User: What surface does this minibinder cover on its target, a PEGA domain-containing protein from Candidatus Bathyarchaeota?

Target: MINQDAKARIAGQIIDEKGVPVGGVMITCDGEENRTLFDGSYKFDDLEPGPHIIEIALEGYGIQRREIEAREGGESTLDFHLEPEAGDAKIYGYVLDKVTGEPARTGGSLYMYRLTSNRSISFDPETGYFEVVHLPPGTYTLWTSVLGYEDEKKTVVVEEGDERRTDFLIRKAEIEPPLG

Starting binder: DEEDAIFRFLLGELENGRMSREELRELYNEYRREYEEATDGRERMQLGQIMQHIRFLYKFYFNQ

Co-folded model of the target and the binder:
């Protein structure tokens, strides 16, 4: 007969790839549901000692499933550091001066946004070439921000396994406005 | 690379509410002053990239 001191607990925190706690997310222990708090923390009490499966499914991050051995009468800690879901699609192209056809060498990048993910993308200053690989299907917003040039923004939709070419022909800015 | 690391660091600070509009603007201005004084082409391009990282983040998080 196991008394109440033999029960176990599992607790932890969920943090995304940007270091931000992920609150309000469904998390399960052997199918028993709970949700993370605002600070990303969660817990499961009154567990039997032994192995348990903790699972998180969050859009953009795929399914995260981990097994942990719960200790009799104690608490086991299991933290999740999420990484965005990977796929096999690719976006590529060239960033070039619209008038000269040459790459800009003033400094700058592209920036790509999807769901909660925001990342910078370098282009080759000698050729203007850029690529982003291992993308899951989805709708991506790409922005150029190049010193001395106007921003250009495009929306690109990719499907599984797509290799989508998207070129940016950017126009020199008349005057670069100061921040704020 | 180092410029991308700066982008990821600033992104984290902004997402966690540890970077104000005024702090980000001041950081931009510091890099802009360095850019204006730099004479090496590679250095200028790197500084320009960092400036545009900050400008993008400023627009994304604070500009309407």
């Amino acid at each position: 007969m196991i008394n109440q001191d033999a029960k176990a607990r599992i607790a932890g925190q969920i943090i995304d790839e940007k270091g931000v706690p992920v609150g309000g997310v469904m998390i399960t222990c052997d199918g028993e549901e709970n949700r993370t708090l605002f600070d990303g923390s969660y817990k499961f009490d009154d567990l039997e000692p032994g192995p348990h499966i903790i699972e998180i499914a969050l859009e953009g991050y795929g399914i995260q499933r981990r097994e942990i051995e719960a200790r009799e009468g104690g608490e086991s800690t299991l933290d999740f550091h999420l990484e965005p879901e990977a796929g096999d699609a690719k976006i590529y192209g060239y960033v070039l001066d619209k008038v000269t056809g040459e790459p800009a060498r003033t400094g700058g990048s592209l920036y790509m946004y999807r769901l909660t993910s925001n990342r910078s993308i370098s282009f080759d200053p000698e050729t203007g070439y850029f690529e982003v690989v291992h993308l899951p299907p989805g709708t991506y917003t790409l922005w150029t921000s190049v010193l001395g040039y106007e921003d250009e923004k495009k929306t690109v939709v990719v499907e599984e396994g797509d290799e989508r070419r998207t070129d940016f022909l950017i126009r020199k800015a008349e005057i670069e406005p100061p921040l704020g | 690379d180092e410029e991308d690391a700066i982008f990821r660091f600033l992104l984290g600070e902004l997402e966690n509410g540890r970077m104000s509009r005024e702090e980000l603007r001041e950081l931009y201005n510091e890099y802009r002053r360095e850019y204006e004084e730099a004479t090496d082409g590679r250095e200028r391009m790197q500084l320009g990239q960092i400036m545009q990282h900050i400008r993008f983040l400023y627009k994304f998080y604070f500009n309407q």

Expert: It covers strands bearing the target's Tyr111, Tyr113, Asn118, Ser120 and Trp143, along with loops around Gly107, Leu147 and Glu176 to Gly180. The binder's third helix makes most of the contacts. All structures and outcomes here are computed, and none has been tested by experiment.

User: The first step is R55H. Binder Arg55 forms a salt bridge with target Glu176, hydrogen-bonds to the Pro177 backbone and rests against Pro177 and Leu179. What happens?

Expert: The variant is predicted to bind far more weakly, so the starting design remains the baseline. Histidine keeps only the Leu179 contact. Short and mostly uncharged, it is probably a poor partner for Glu176.

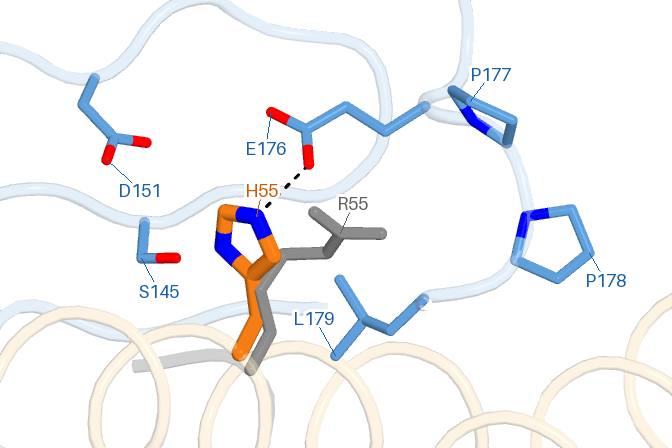
R55H near target Glu176, Pro177 and Leu179, with the old side chain gray, the new one orange and target residues blue. The close-ups each come from a single predicted structure, whose polar contacts are dashed; the discussion ignores those that don't recur across predictions.

User: What about F56S? Binder Phe56 sits against target Tyr111, Asn118 and Trp143.

Expert: It underperforms badly in silico and is dropped. The binder has no reliable predicted placement, so its contacts cannot be read. Tiny, polar serine presumably leaves this aromatic patch uncovered.

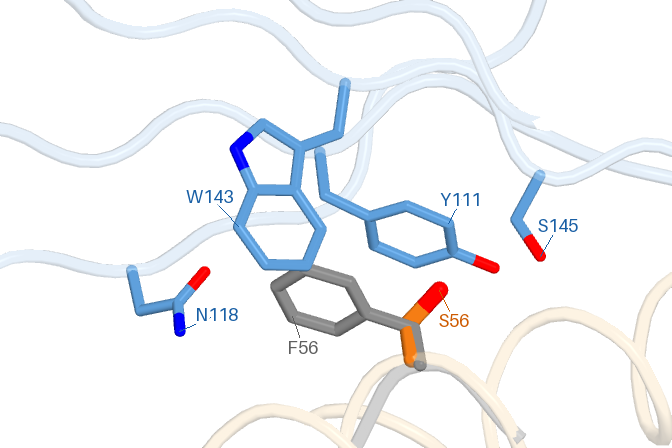
F56S, overlaid on the earlier pose, with target Tyr111, Asn118 and Trp143.

User: Next is M45E+R55M. Binder Met45 touches target Arg105 and Pro125, and Arg55 pairs with Glu176.

Expert: This is expected to be a weaker binder, so neither change stays. Glu45 only grazes the target's Arg105 to Gly107 loop, while Met55 touches Glu176 and Leu179 but cannot form a salt bridge. Either loss could be responsible.

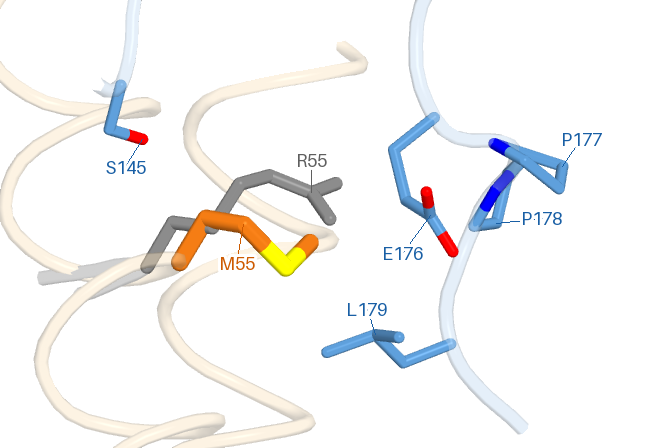
R55M beside target Glu176, Pro177 and Leu179.

User: How does L11K fare? Binder Leu11 lies against target Lys18 and Asn118.

Expert: It is predicted to be harmless but brings no gain, and the baseline stands. Lysine hydrogen-bonds to the Asn118 backbone, which may offset the lost packing.

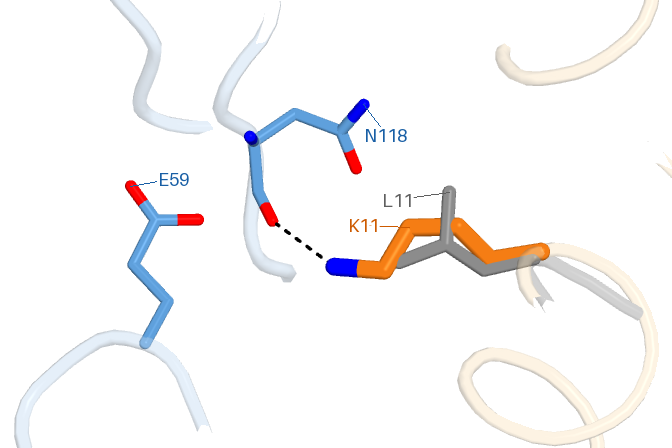
L11K with target Glu59 and Asn118, the old binder overlaid on the new pose.

User: And Y58F, where binder Tyr58 meets target Leu179 and Gly180?

Expert: Predicted binding is about the same, and Tyr58 stays. Phenylalanine keeps both contacts, suggesting that the hydroxyl contributes little.

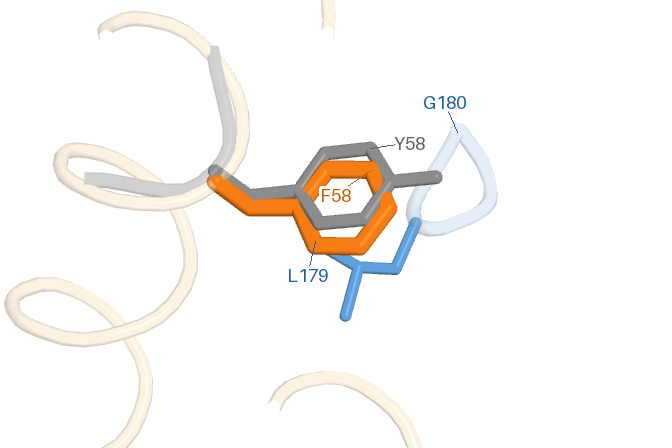
Y58F next to target Leu179 and Gly180.

User: Now L11K+R44E. Besides Leu11's contacts with target Lys18 and Asn118, this involves binder Arg44, which just brushes target Thr106.

Expert: The pair is predicted to be harmful and is discarded. Lys11 again bonds to the Asn118 backbone, Glu44 makes no lasting contact, and binder Asp4 and Arg55 lose hydrogen bonds to target Ser120 and Pro177, though other bonds form. Since L11K alone is neutral, suspicion falls on R44E or the combination, but the contacts give no clear cause.

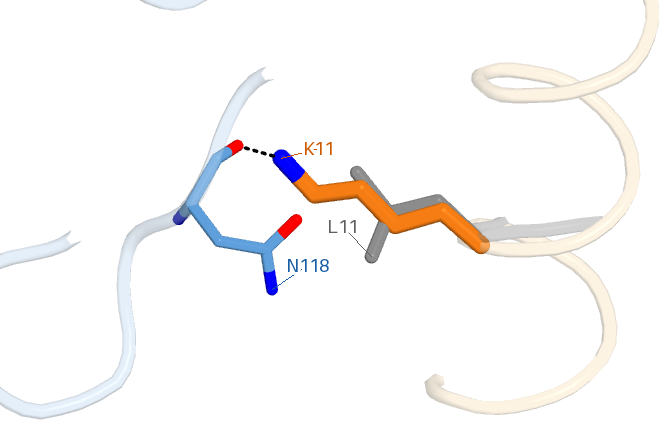
L11K at target Asn118, the old binder overlaid on the new pose.

User: What does F56M do to the binder ring that touches target Tyr111, Asn118 and Trp143?

Expert: The design is predicted to bind more weakly, so Phe56 remains. Methionine reaches Tyr111 and Trp143 but misses Asn118. A flexible chain probably covers this patch less well than a flat ring.

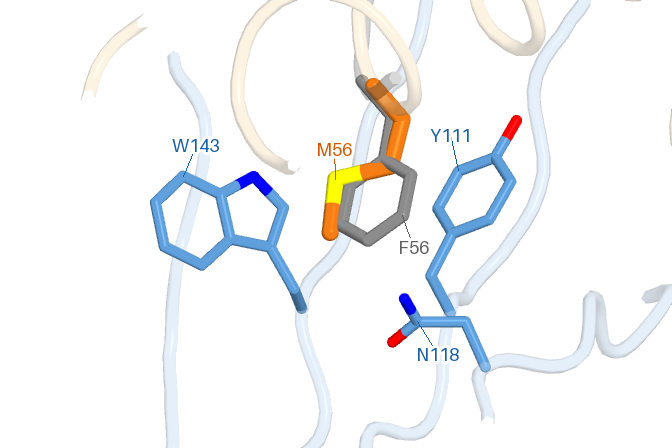
F56M among target Tyr111, Asn118 and Trp143.

User: The next step is Y35E+M45E. Binder Tyr35 leans on target Leu147, and Met45 on Arg105 and Pro125.

Expert: A much weaker binder is expected, and the baseline holds. No trustworthy pose emerges. Putting charges in place of two hydrophobic contacts is plausibly costly, though their shares cannot be separated.

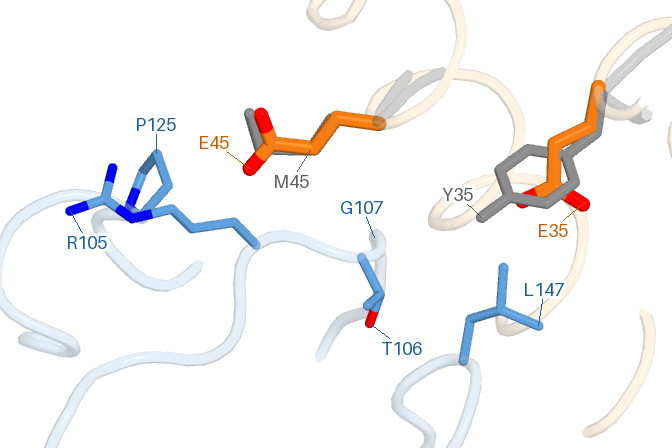
Y35E+M45E, overlaid on the earlier pose, near target Arg105, Pro125 and Leu147.

User: What of M45Y+F56Y? Again, binder Met45 touches target Arg105 and Pro125, and Phe56 touches Tyr111, Asn118 and Trp143.

Expert: This pair outperforms in silico and becomes the baseline. Tyr45 keeps methionine's partners and adds Gly107, while Tyr56 keeps the ring contacts and adds a hydrogen bond to Asn118. Elsewhere, binder Glu15 gains a salt bridge to target Arg35, and binder Gln49 loses its bond to Ser109. Broader loop coverage and the new hydroxyl bond could both help, but neither change is tried alone.

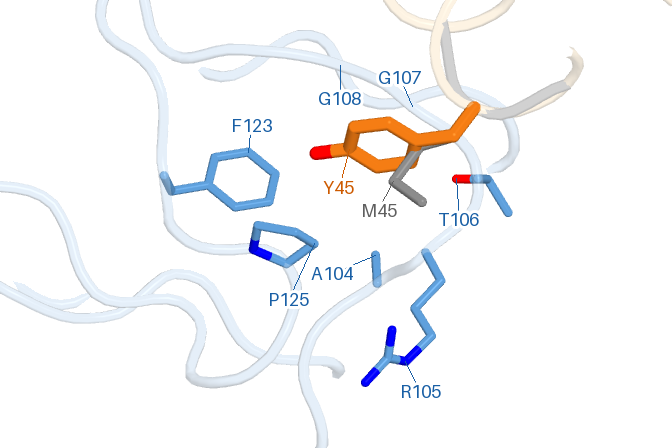
M45Y with target Arg105, Gly107 and Pro125, the old binder overlaid on the new pose.

User: Then comes R55K. In this baseline, binder Arg55 touches target Leu179 and forms its salt bridge with Glu176.

Expert: The change is predicted to be neutral and is not adopted. Lysine preserves the salt bridge, which histidine and methionine lack, so a long, positive side chain seems to be what counts.

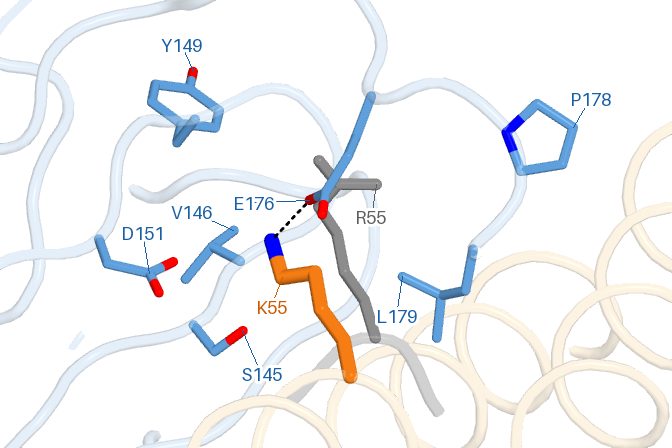
R55K near target Asp151, Glu176 and Leu179.

User: How about N16W+Q52L? Binder Asn16 hydrogen-bonds to the backbone of target Thr36. Binder Gln52 nestles against target Gly108, Ser145, Val146 and Leu147, with a hydrogen bond to Ser145 and a backbone one to Tyr111.

Expert: Together they underperform in silico and are set aside. Trp16 touches target Met26 instead, and Leu52 keeps most of the packing but neither hydrogen bond. Binder Tyr45 also leaves Arg105 and Pro125. The lost polar bonds may explain the decline, though either change could be at fault.

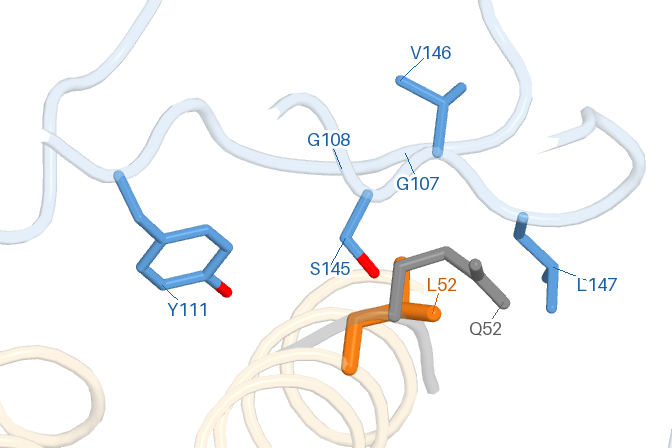
Q52L beside target Tyr111, Ser145, Val146 and Leu147.

User: And F7M+F9Y? Binder Phe7 lies across target Tyr111, Arg119 and Ser120, while Phe9 touches target Phe38.

Expert: Weaker binding is predicted, and both phenylalanines stay. Met7 keeps the same partners, whereas Tyr9 has no persistent contact. The cost could come from losing the ring at position 7 or the Phe38 contact.

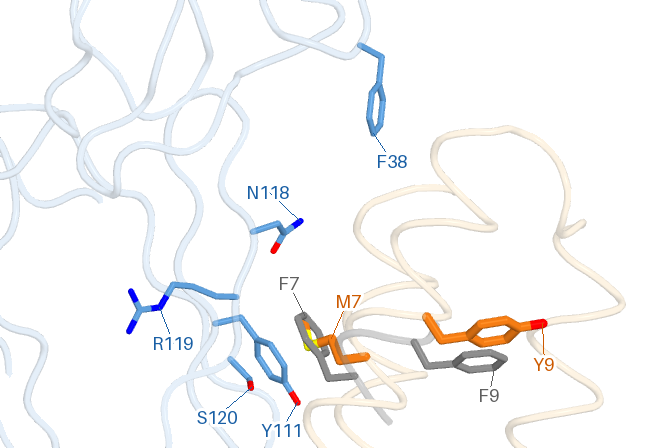
F7M+F9Y with target Phe38, Tyr111, Arg119 and Ser120.

User: What happens with D4E, given binder Asp4's hydrogen bond to target Ser120?

Expert: It performs about equally in silico, leaving the baseline as it is. The longer glutamate only skims Ser120, so that bond appears dispensable.

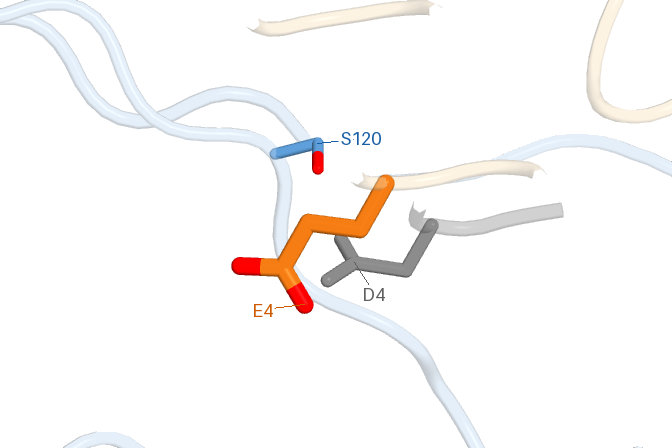
D4E next to target Ser120.

User: Next is Y45K+G48V. Binder Tyr45 covers target Arg105, Gly107 and Pro125, and Gly48 lightly touches Thr106 to Gly108 and Leu147.

Expert: The result is expected to be a weaker binder and is not kept. Lys45 finds no stable partner. Val48 contacts Leu147, but binder Tyr35 loses that residue and Gln52 rearranges its hydrogen bonds. Removing the ring, crowding by branched valine, or both may be to blame.

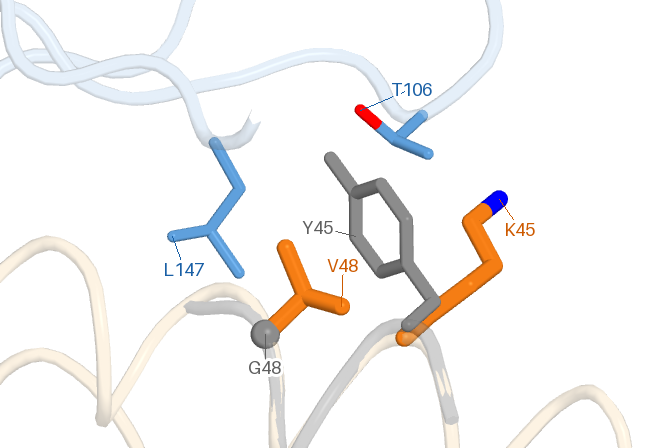
Y45K+G48V near target Thr106 and Leu147, the old binder overlaid on the new pose.

User: What about E13M+R44K? Binder Glu13 has no regular target contact, and Arg44 only brushes target Thr106.

Expert: These changes are predicted to be harmless, without earning a place in the baseline. Neither new residue engages the target consistently, which fits positions outside the main interface.

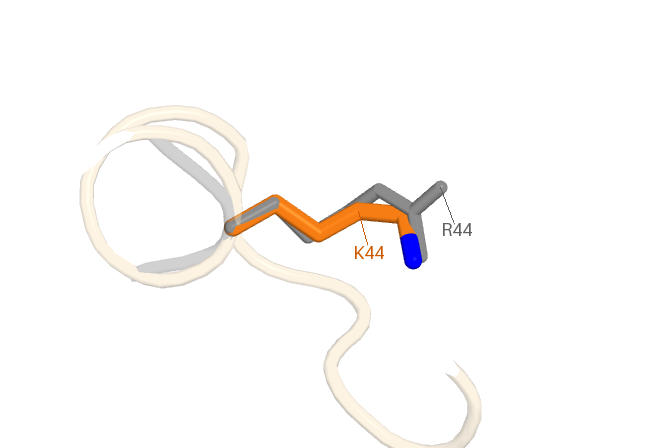
R44K, the old binder overlaid on the new pose, with no target residue near enough to draw.

User: How does G48A do, with binder Gly48 just within reach of target Thr106 to Gly108 and Leu147?

Expert: It is predicted to bind more tightly and becomes the baseline. Alanine settles against Gly107. Binder Tyr45 trades Pro125 for Thr106, and Gln49 gains hydrogen bonds to Ser109 and the Gly108 backbone. A methyl group probably fills a small gap, and alanine also favors a helix more than glycine does.

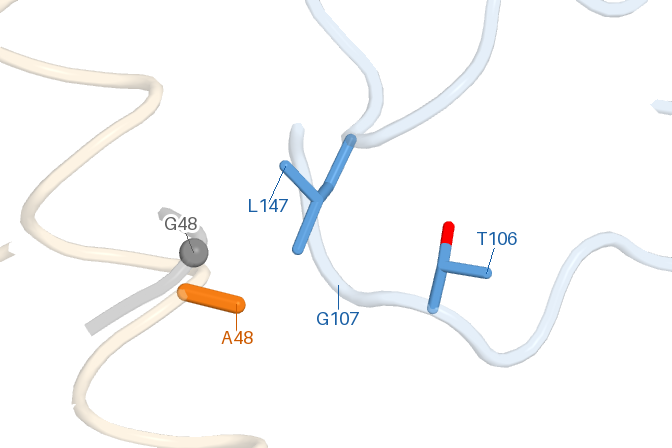
G48A with target Thr106, Gly107 and Leu147.

User: And Q49I? Binder Gln49 now rests on target Gly107 and Gly108 and makes those two hydrogen bonds.

Expert: The change is predicted to be helpful and is carried forward. Isoleucine keeps both glycine contacts while giving up the bonds. Glycines leave the backbone exposed, and a nonpolar side chain may cover it more profitably than glutamine, whose bonds compete with water.

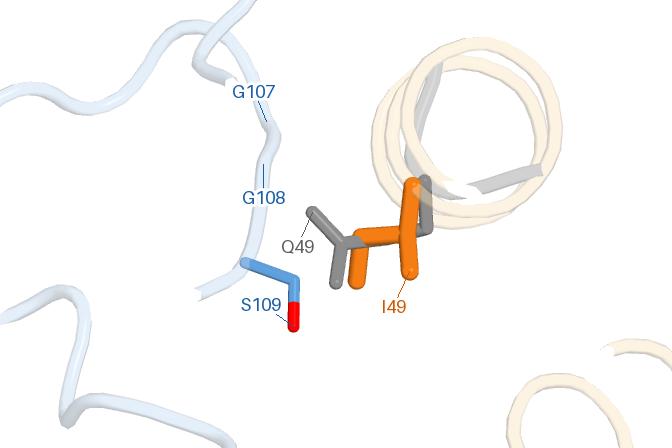
Q49I against target Gly107, Gly108 and Ser109.

User: What about Q52E? Binder Gln52 still touches target Gly108 and Ser145 to Leu147, with hydrogen bonds to Ser145 and Tyr111.

Expert: Predicted binding hardly moves, so Gln52 stays. Glutamate reproduces the packing and both bonds, suggesting that shape and hydrogen bonding matter more here than charge.

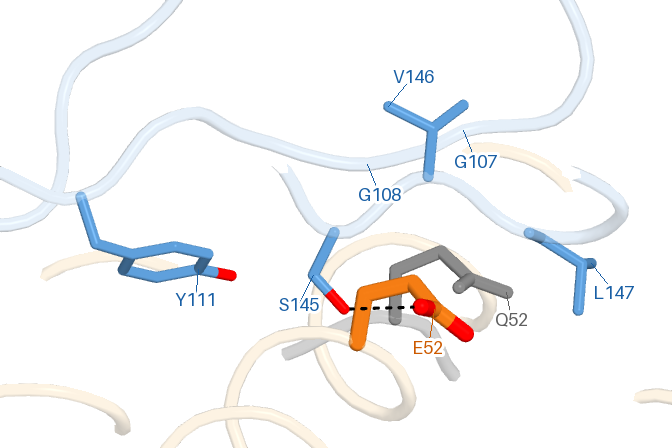
Q52E beside target Tyr111, Ser145, Val146 and Leu147.

User: Which design comes out best overall?

Expert: The one carrying M45Y+G48A+Q49I+F56Y, which is predicted to bind far more tightly than the start, with a confidently modelled interface.

Final binder: DEEDAIFRFLLGELENGRMSREELRELYNEYRREYEEATDGRERYQLAIIMQHIRYLYKFYFNQ

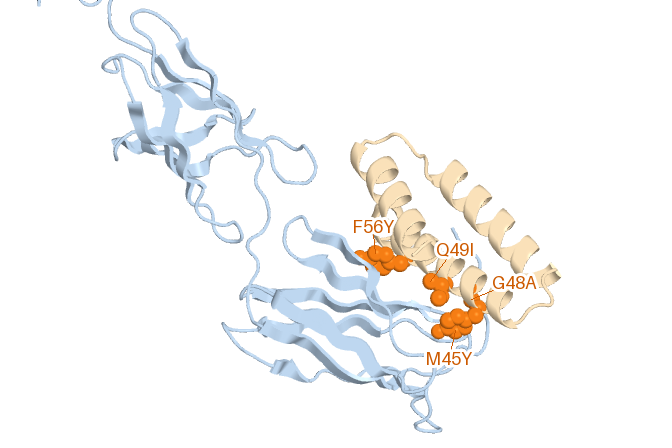
The final complex, with the target pale blue, the binder pale orange and side chains that differ from the start as orange spheres.

User: So what does this target want from a binder?

Expert: The predictions favor an interface built on the binder's third helix. Position 56 suits an aromatic ring against target Tyr111, Asn118 and Trp143, and position 55 a long, positive side chain for Glu176. Against the target's Arg105 to Gly108 loop, they favor alanine at 48, isoleucine at 49 and probably tyrosine at 45. Position 52 accepts glutamine or glutamate, both able to bond to Ser145. Binder Phe7, Phe9 and Tyr35 seem worth keeping, though they are only changed in pairs, while positions 4, 11 and 58 tolerate the replacements tried.

The predictions argue against removing the ring at 56 or the charge at 55. Less certainly, because the evidence comes from paired changes, they also disfavor a charge at 35 or 45, glutamate at 44, valine at 48 and leucine at 52.